# Tuning a minibinder against a bacterial DUF985 protein

The target was a bacterial DUF985 domain-containing protein.

Target sequence: MTKLGLGLSGDLGAQEIVRMLDLQPHPEGGWYRQTFQDAPGPDGRAASTCIYYLLEAEQMSAWHRVDAVETWHYYAGAPISLTLSPPDGKGASAYVLGPDLRAGCRPQVIVPTLWWQTAVSLGAWTLVGCTVAPGFRFEGFEMAPPDWTPSTG

Starting binder: MKKHTAKERKKFKKFAKRLIKLAAFLVEQYKDDPEDKEEVKVLLQLYLKAMARAAEKYGAHEEFEEFREEFRKAMAKAFQ

Structure prediction before any mutation:
């Protein structure tokens, strides 16, 4: 490594990240690539999976849910707003994922199984990791209808 | 001054409508707890900045002004 710098996200652009990490569009919105698929567990499903996920300024991660626990890990860029709603769609929990601990951000948020989730970057882009255990499968991925929103709890 | 297509302005409108709907939901969800209410106010200011950034990217300043006003009305109603 001949050019190791201390800057995390200096002049790095979103489309440069998409090329460098070989990301592709996600059905929920944003860009992703699976980086790891664990060995199968007892039911034949991967024990866990990991992705890179990039969300740009004009994109939202549309309301969706997965049939496993998902953990968001902040990596770089602006903080990201993540809103969760229970499986019955009543109520919400709002989080800001990011590195500024003094501002109340946290770099990790856990999404319980089948909880609804949506996200928006609070700047030009946000890069995160998402770990799903047991591993992600599109059969367990559900987008909410386009006009859907939770109800107040 | 950049020229932007109708398609780009439509992308902004879609993003802005989704963001406003989320903001309105959060306002209603948290309006009755004073600490949560203040935290939501801060978050919604960041949402407004996110919408402004998207509008700049897509050249959607007229559309932004319309949605900014709608956003302000929702915040004012909930936090009055």
């Amino acid at each position: 490594m001949t050019k190791l710098g201390l800057g995390l996200s200096g002049d790095l652009g979103a489309q440069e990240i998409v090329r460098m990490l070989d990301l592709q569009p996600h059905p929920e919105g944003g860009w992703y690539r699976q980086t790891f698929q664990d060995a199968p567990g007892p039911d034949g499903r991967a024990a866990s999976t990991c992705i890179y996920y990039l969300l740009e300024a004009e994109q939202m991660s549309a309301w969706h849910r997965v049939d496993a626990v998902e953990t968001w890990h902040y990596y770089a860029g602006a903080p990201i707003s993540l809103t969760l709603s229970p499986p019955d769609g009543k109520g919400a929990s709002a989080y800001v994922l990011g590195p500024d601990l003094r501002a109340g951000c946290r770099p990790q948020v856990i999404v319980p199984t089948l909880w609804w989730q949506t996200a928006v970057s609070l700047g030009a882009w946000t890069l995160v990791g998402c770990t799903v255990a047991p591993g992600f499968r599109f059969e367990g991925f559900e987008m909410a209808p386009p006009d859907w929103t939770p109800s107040t709890g | 001054m950049k020229k932007h297509t109708a398609k780009e302005r439509k992308k902004f409108k879609k993003f802005a409508k989704r963001l406003i709907k989320l903001a309105a939901f959060l306002v209603e969800q948290y309006k009755d707890d004073p600490e949560d209410k203040e935290e939501v106010k801060v978050l919604l200011q960041l949402y407004l900045k996110a919408m402004a950034r998207a509008a700049e990217k897509y050249g959607a300043h007229e559309e932004f002004e319309e949605f900014r006003e709608e956003f302000r009305k929702a915040m004012a109603k909930a936090f009055q």

All structures and binding changes described here were predicted by computation, not observed in an experiment.

## 1. Binder positions 22, 26 and 47

The predicted affinity of the p.Leu22Phe, p.Leu26Phe and p.Tyr47Lys variant came out far behind that of the starting design, which remained the template. The model could not place the variant reliably. In the template, Leu22 rested against the target's Thr83 and Thr118, Leu26 grazed Thr83 and Ala94, and Tyr47 hydrogen-bonded to Ser81 while covering Val120 and Leu122. Bulkier rings may have crowded the interface, and lysine's charge may have suited that greasy patch poorly.

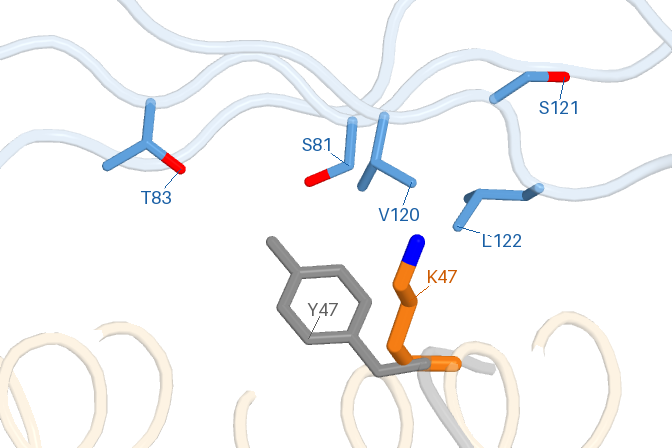
The p.Tyr47Lys swap laid onto the template's pose near target Ser81, Val120 and Leu122, with the old side chain gray, the new one orange and target residues blue. Only one of the repeated predictions is pictured each time, with dashes for its possible hydrogen bonds; the description keeps to bonds found in a majority of the models.

## 2. Binder positions 43 and 46

Together, p.Leu43Met and p.Leu46Pro rendered the binder much less potent in the prediction. Position 43 stayed peripheral, trading light contact with the target's Ser81 and Val96 for Ala94. Pro46 still met target Leu122, as leucine had, so the contacts explained little. Proline cannot donate a backbone hydrogen bond and may have disrupted the second helix.

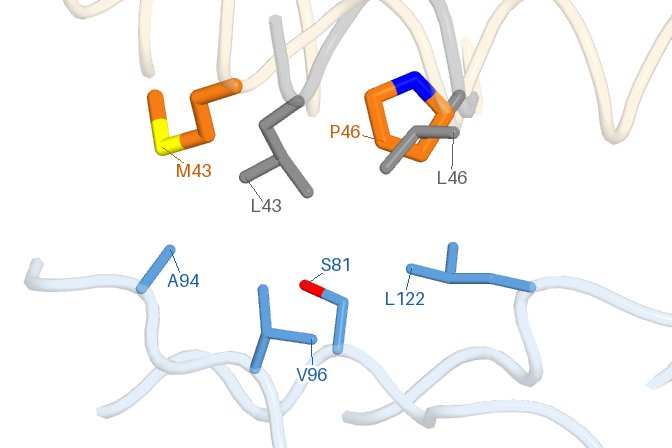
The p.Leu43Met and p.Leu46Pro swaps beside target Ser81, Ala94, Val96 and Leu122.

## 3. Binder positions 26, 30 and 43

Per the model, combining p.Leu26Tyr, p.Tyr30Phe and p.Leu43Gln probably impaired recognition of the target. Tyr26 and Gln43 turned glancing contacts into hydrogen bonds, to the target's Ala94 backbone and Ser81 respectively. However, Phe30 lacked tyrosine's bond to the target's Ala92 backbone, and binder Leu22 slipped off target Thr83. New hydrogen bonds need not pay off, since polar groups must shed water to form them.

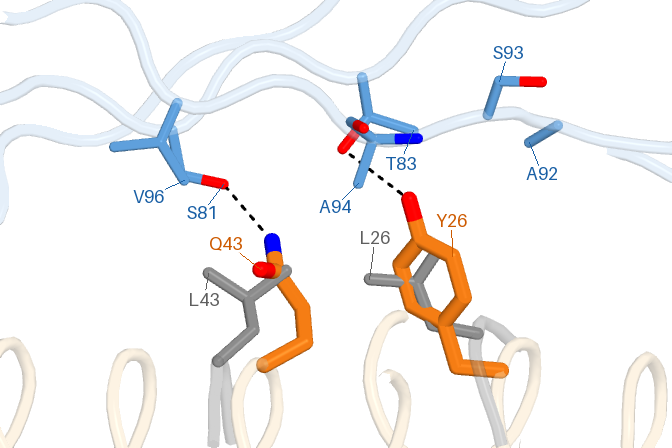
The p.Leu26Tyr and p.Leu43Gln swaps near target Ser81, Thr83 and Ala94.

## 4. Binder positions 25 and 53

The computed affinity of the p.Phe25Pro and p.Arg53Met variant fell behind the template's. Phe25 had lain against the target's Ala92 and its Pro150 to Thr152 loop, which proline only skimmed. Met53 kept arginine's contact with target Gly123 but exchanged Ala57 for Ala124. Lost surface and a proline within the first helix were both plausible costs.

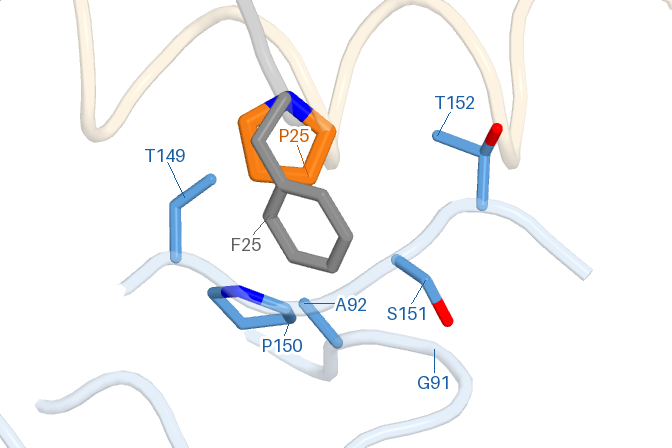
The p.Phe25Pro swap beside target Ala92 and the loop from Thr149 to Thr152.

## 5. Binder positions 21, 53 and 57

The swaps p.Lys21Asn, p.Arg53Lys and p.Lys57Arg left the binder less potent in the model. Lys21 had hydrogen-bonded to the target's Asp147 backbone and leaned on Thr149, while the shorter asparagine merely brushed Thr149. Lys53 kept target Ala57 but lost Gly123, and Arg57 preserved the salt bridges to target Glu56 and Glu58. The losses at 21 and 53 could have contributed, though neither was tested alone.

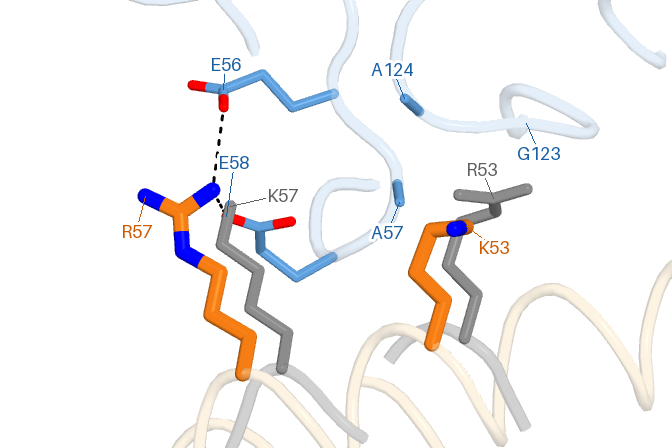
The p.Lys57Arg and p.Arg53Lys swaps near target Glu56, Ala57, Glu58 and Gly123.

## 6. Binder positions 29 and 58

Per the model, p.Gln29Ser with p.Tyr58Lys probably enhanced recognition, and this variant became the template. Binder Tyr58 had simply rested against the target's Glu58. Lysine kept that contact and added a salt bridge, a natural match for an acidic loop. Ser29 gave up glutamine's contact with target Gly91 and its bond to the Gly153 backbone, but nearby, binder Phe25 reached target Trp63 and binder Tyr30 settled against Ala92. Either swap could have driven the gain.

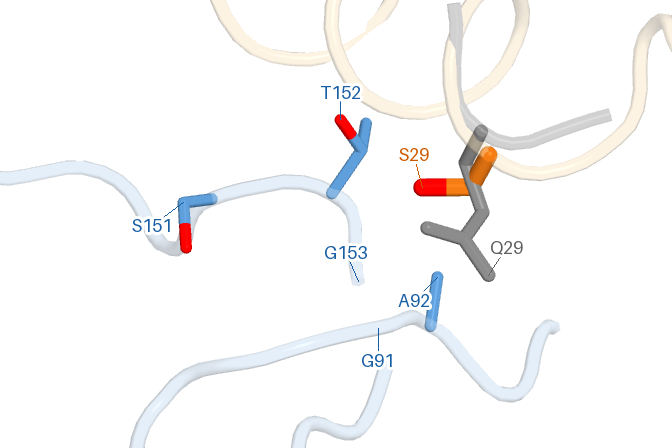
The p.Gln29Ser swap near target Gly91, Ala92, Thr152 and Gly153.

## 7. Binder positions 43 and 54

Set against the new template, the p.Leu43Ser and p.Ala54His variant came out behind in predicted affinity. His54 extended alanine's contact with target Glu58 into a hydrogen bond and also reached Ala57. Ser43 lost leucine's faint touch on the target, and binder Tyr30 lost a bond to the target's Ala94 backbone. Leu43 may have mattered more than its contacts suggested, perhaps by supporting the binder's fold.

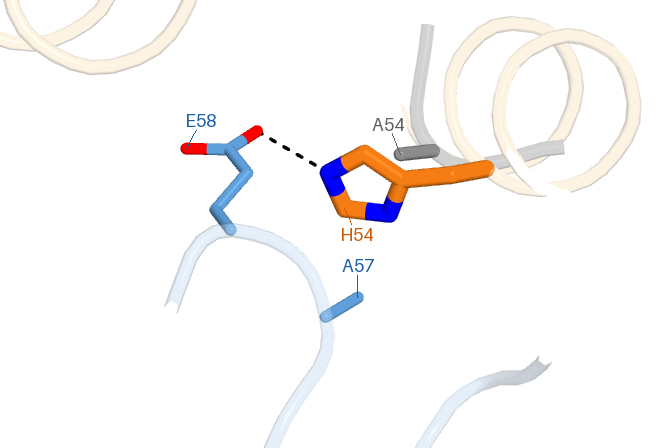
The p.Ala54His swap beside target Ala57 and Glu58.

## 8. Binder positions 4, 47 and 54

The trio p.His4Pro, p.Tyr47Phe and p.Ala54Glu rendered the binder more potent in the prediction, and all were carried into the template. Phe47 lost tyrosine's hydrogen bond to target Ser81 but lay against Ser81, Leu122 and now Val120, suggesting that a plain ring suited this largely nonpolar patch. Glu54 added contact with target Ala57, although it brought a like charge close to Glu58. Position 4, in a loop, made no lasting target contact before or after. No swap could be credited individually.

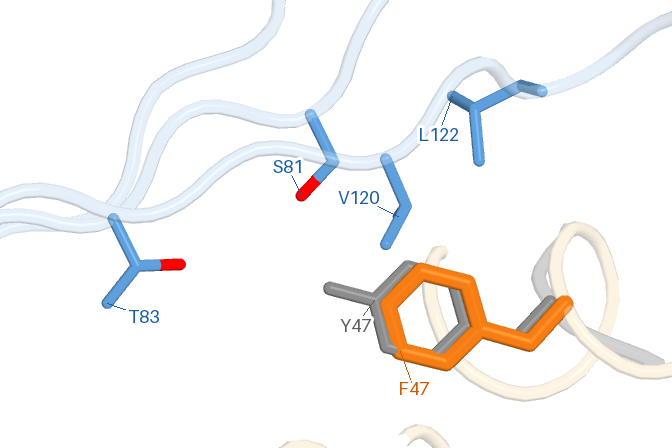
The p.Tyr47Phe swap among target Ser81, Thr83, Val120 and Leu122.

## 9. Binder positions 15 and 18

Per the model, p.Phe15Met with p.Arg18Tyr probably impaired recognition severely. Met15 kept phenylalanine's target partners, Glu58, Gln59, Met60 and Val120. Tyr18 retained arginine's contact with target Met60, reached Val120, and hydrogen-bonded to Thr118 and the Ala119 backbone. Binder Phe47, meanwhile, lost Val120. The contacts did not explain so large a drop, though flexible methionine may have filled the site less well than a rigid ring.

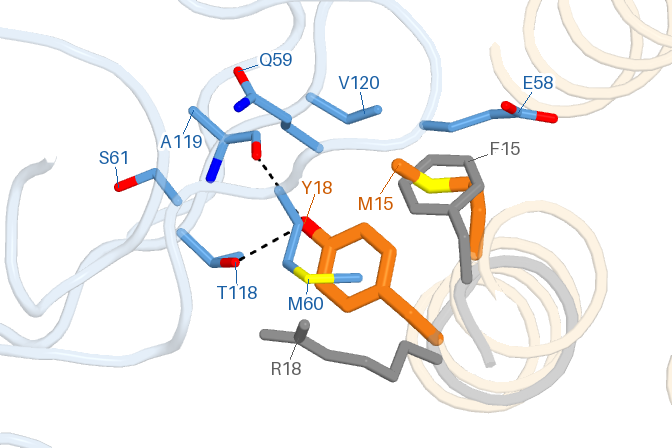
The p.Phe15Met and p.Arg18Tyr swaps around target Met60, Thr118, Ala119 and Val120.

## 10. Binder positions 19, 25 and 54

The modelled affinity of the p.Leu19Val, p.Phe25Ala and p.Glu54Trp variant trailed the template's. Val19 no longer reached target Val120, and binder Phe15 lost that contact too. Ala25 kept only faint contacts where phenylalanine had spanned the target's Trp63, Ala92 and Pro150. Trp54 removed the like-charge pairing but found no partners beyond target Ala57 and Glu58. Thinner hydrophobic contact was a likely cost.

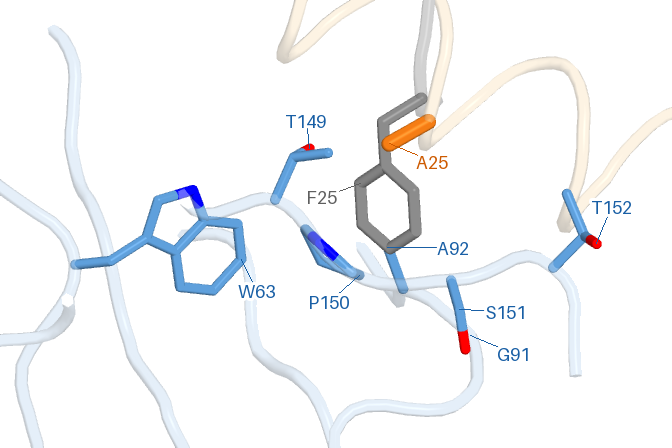
The p.Phe25Ala swap near target Trp63, Ala92 and Pro150.

## 11. Binder positions 22 and 46

Pairing p.Leu22Phe with p.Leu46Thr made the binder far less potent in the model, which found no dependable binding arrangement. Leu22 had fitted against the target's Thr83 and Thr118, and Leu46 against its Leu122. As p.Leu22Phe had also featured in variant 1, the ring may have been too large for this spot. Threonine, smaller and less suited to a helix, was also a suspect.

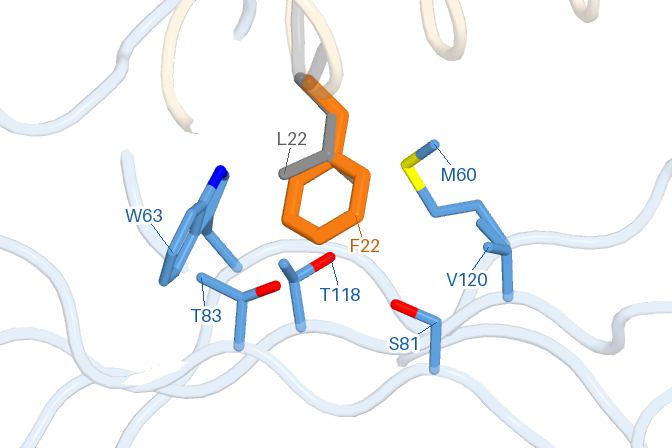
The p.Leu22Phe swap laid onto the template's pose near target Thr83, Thr118 and Val120.

## 12. Binder positions 21, 30 and 64

Per the model, p.Lys21Ala, p.Tyr30Asn and p.Phe64Tyr probably left recognition intact, and the template was kept. Ala21 lost lysine's bond to the target's Asp147 backbone, suggesting that this bond was dispensable. Asn30 gave up tyrosine's ring contacts and its bond to target Ala94, but still hydrogen-bonded to the Ala92 backbone. Binder Ser29 moved against target Gly91 and Ala92, perhaps compensating. Position 64 stayed off the interface.

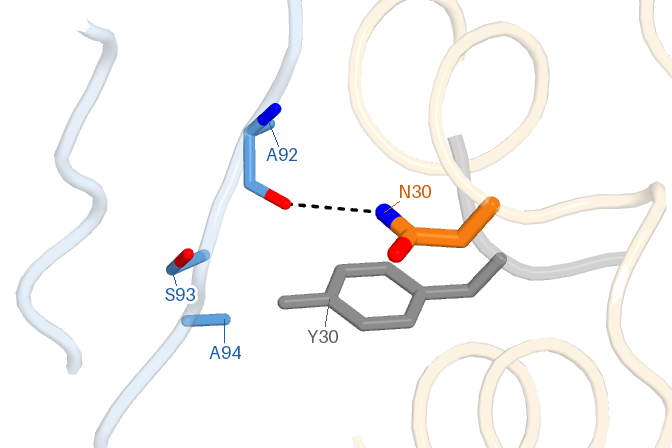
The p.Tyr30Asn swap beside target Ala92, Ser93 and Ala94.

## 13. Binder positions 54 and 58

The predicted affinity of the p.Glu54Ala and p.Lys58Tyr variant, which restored the starting residues at both positions, came out behind. Ala54 lost contact with target Ala57, and Tyr58 could not form lysine's salt bridge to target Glu58. Neither relief from the like charge nor a regained bridge from binder Lys57 to target Glu56 made up the difference. This supported Glu54 and Lys58 as a pair, without separating them.

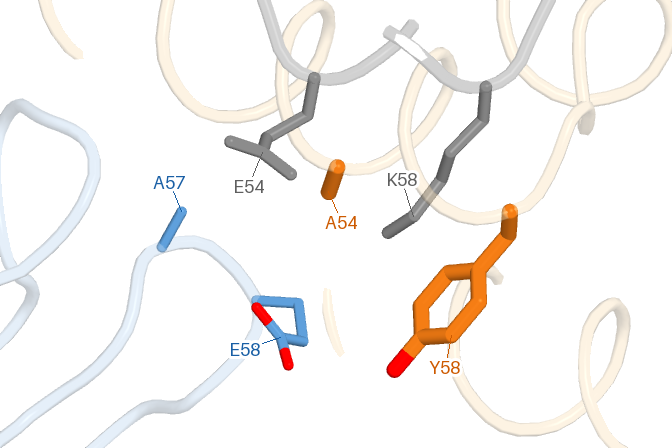
The p.Glu54Ala and p.Lys58Tyr swaps beside target Ala57 and Glu58.

## 14. Binder positions 25 and 41

The swaps p.Phe25Val and p.Lys41Glu rendered the binder neither more nor less potent in the prediction, so the template stood. Of phenylalanine's broad footprint on the target, Val25 kept only Pro150. Binder Tyr30 also let go of target Ala92, but binder Ser29 bonded to that residue's backbone and Leu26 met target Ala94. Neighbours apparently could cover for the missing ring. Position 41 had no lasting target contact with either charge.

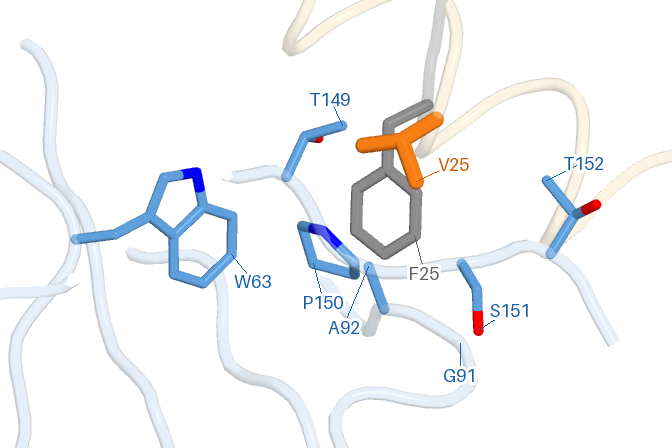
The p.Phe25Val swap near target Trp63, Ala92 and Pro150.

## 15. Binder positions 14, 25 and 30

Per the model, p.Lys14Arg, p.Phe25Val and p.Tyr30Asn probably preserved recognition, and none was adopted. Position 14 still had no stable partner on the target. Val25 lost target Trp63 but met Ala92, Pro150 and Thr152, while Asn30 held the Ala92 backbone bond. Binder Leu26 settled along target Ala92 to Ala94, which may have offset the loss of both aromatic rings.

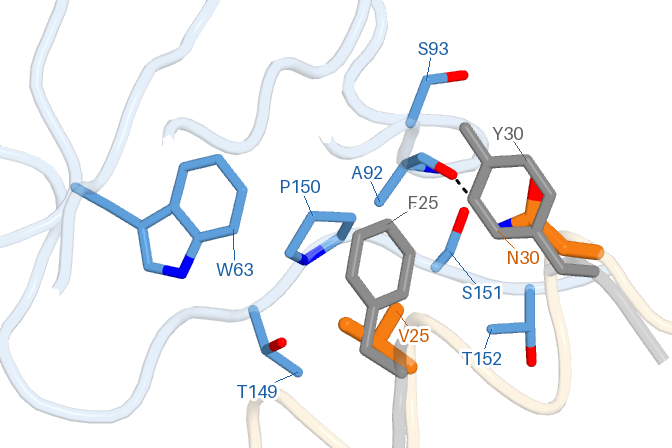
The p.Phe25Val and p.Tyr30Asn swaps near target Ala92, Pro150 and Thr152.

## 16. Binder positions 18 and 19

In computed affinity, the p.Arg18Lys and p.Leu19Lys variant came out far behind the template. Lys18 lay against target Met60 as arginine had. Lys19 still touched target Val120 and added a bond to the Ala57 backbone, but it brought a charge into a hydrophobic cluster, and binder Phe15 lost Val120. That mismatch seemed the likelier cause, although Arg18 had also been replaced in the large drop of variant 9.

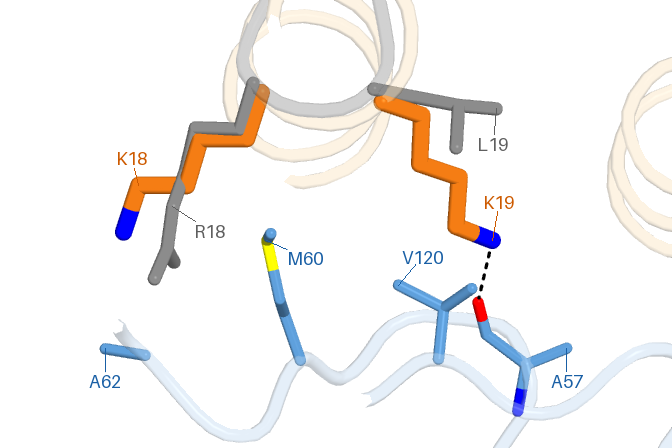
The p.Leu19Lys and p.Arg18Lys swaps near target Ala57, Met60 and Val120.

## 17. Binder positions 21 and 30

Together, p.Lys21Ala and p.Tyr30Asn left the binder's predicted potency about the same, and the template stayed. Ala21 again lost the bond to target Asp147 and only grazed Thr149, while Asn30 kept just the Ala92 backbone bond. This was variant 12 without p.Phe64Tyr, so the matching outcome suggested that the swap at 64 had made little difference.

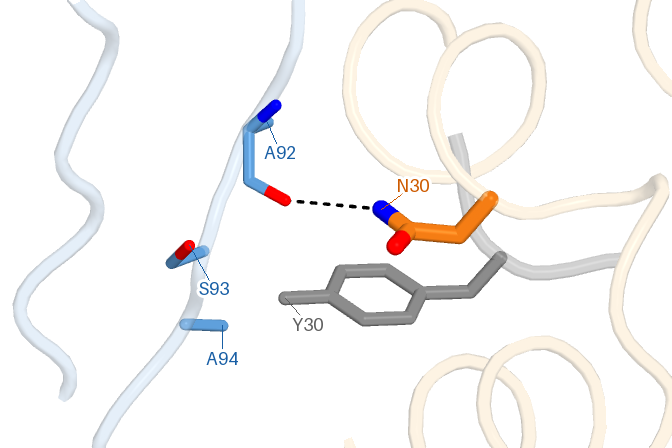
The p.Tyr30Asn swap next to the target's Ala92 to Ala94 segment.

## 18. Binder positions 28, 54 and 58

Per the model, p.Glu28Tyr, p.Glu54Ile and p.Lys58Tyr probably impaired recognition greatly, and the variant's position on the target was too uncertain to read contacts from. Glu28 had only brushed target Thr152. The other swaps removed the charged pair beside target Glu58, including lysine's salt bridge, so the acidic loop may have been poorly served by greasier side chains. Tyr28's share was unknown.

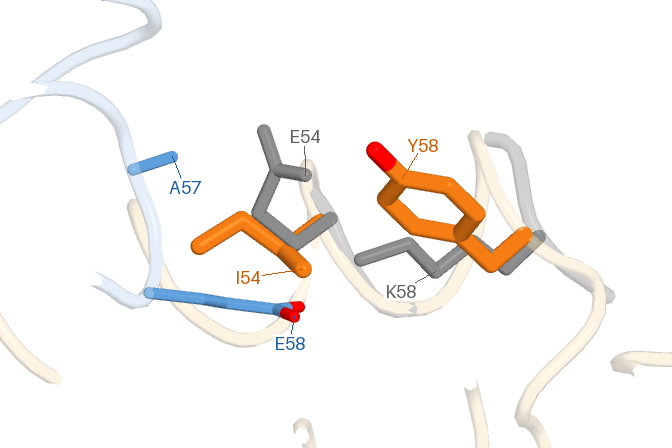
The p.Glu54Ile and p.Lys58Tyr swaps laid onto the template's pose beside target Ala57 and Glu58.

## What this target wants from a binder

The best design was variant 8, carrying p.His4Pro, p.Gln29Ser, p.Tyr47Phe, p.Ala54Glu and p.Tyr58Lys. Its predicted binding was far better than the starting design's, and its interface was modelled with confidence.

Final binder: MKKPTAKERKKFKKFAKRLIKLAAFLVESYKDDPEDKEEVKVLLQLFLKAMAREAEKKGAHEEFEEFREEFRKAMAKAFQ

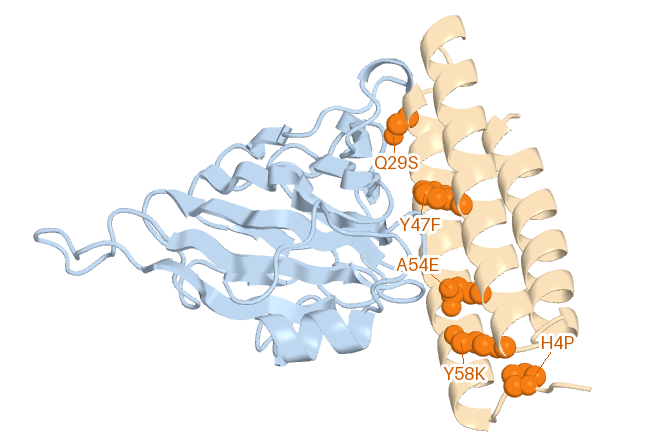
The whole final complex, with the target pale blue, the binder pale orange and side chains that differ from the start shown as orange spheres.

The predictions favored a hydrophobic centre: binder Phe15, Leu19 and Phe47 around target Val120, Leu22 against Thr83 and Thr118, and Leu46 on Leu122. They also favored keeping binder Arg18 against target Met60, and retaining Leu43. At the target's Glu58 loop, they preferred binder Lys58, with its salt bridge, alongside Glu54.

The edge near the target's Ala92 and Pro150 appeared more forgiving. Binder position 21 accepted alanine, position 25 took phenylalanine or valine, and position 30 took tyrosine or asparagine, both able to hydrogen-bond to the target backbone.

Because the swaps always came in groups, each preference remained an inference. On balance, the predictions favored avoiding proline within the contacting helices, lysine at binder positions 19 and 47, phenylalanine at 22, and new hydrogen bonds gained at the expense of the hydrophobic fit.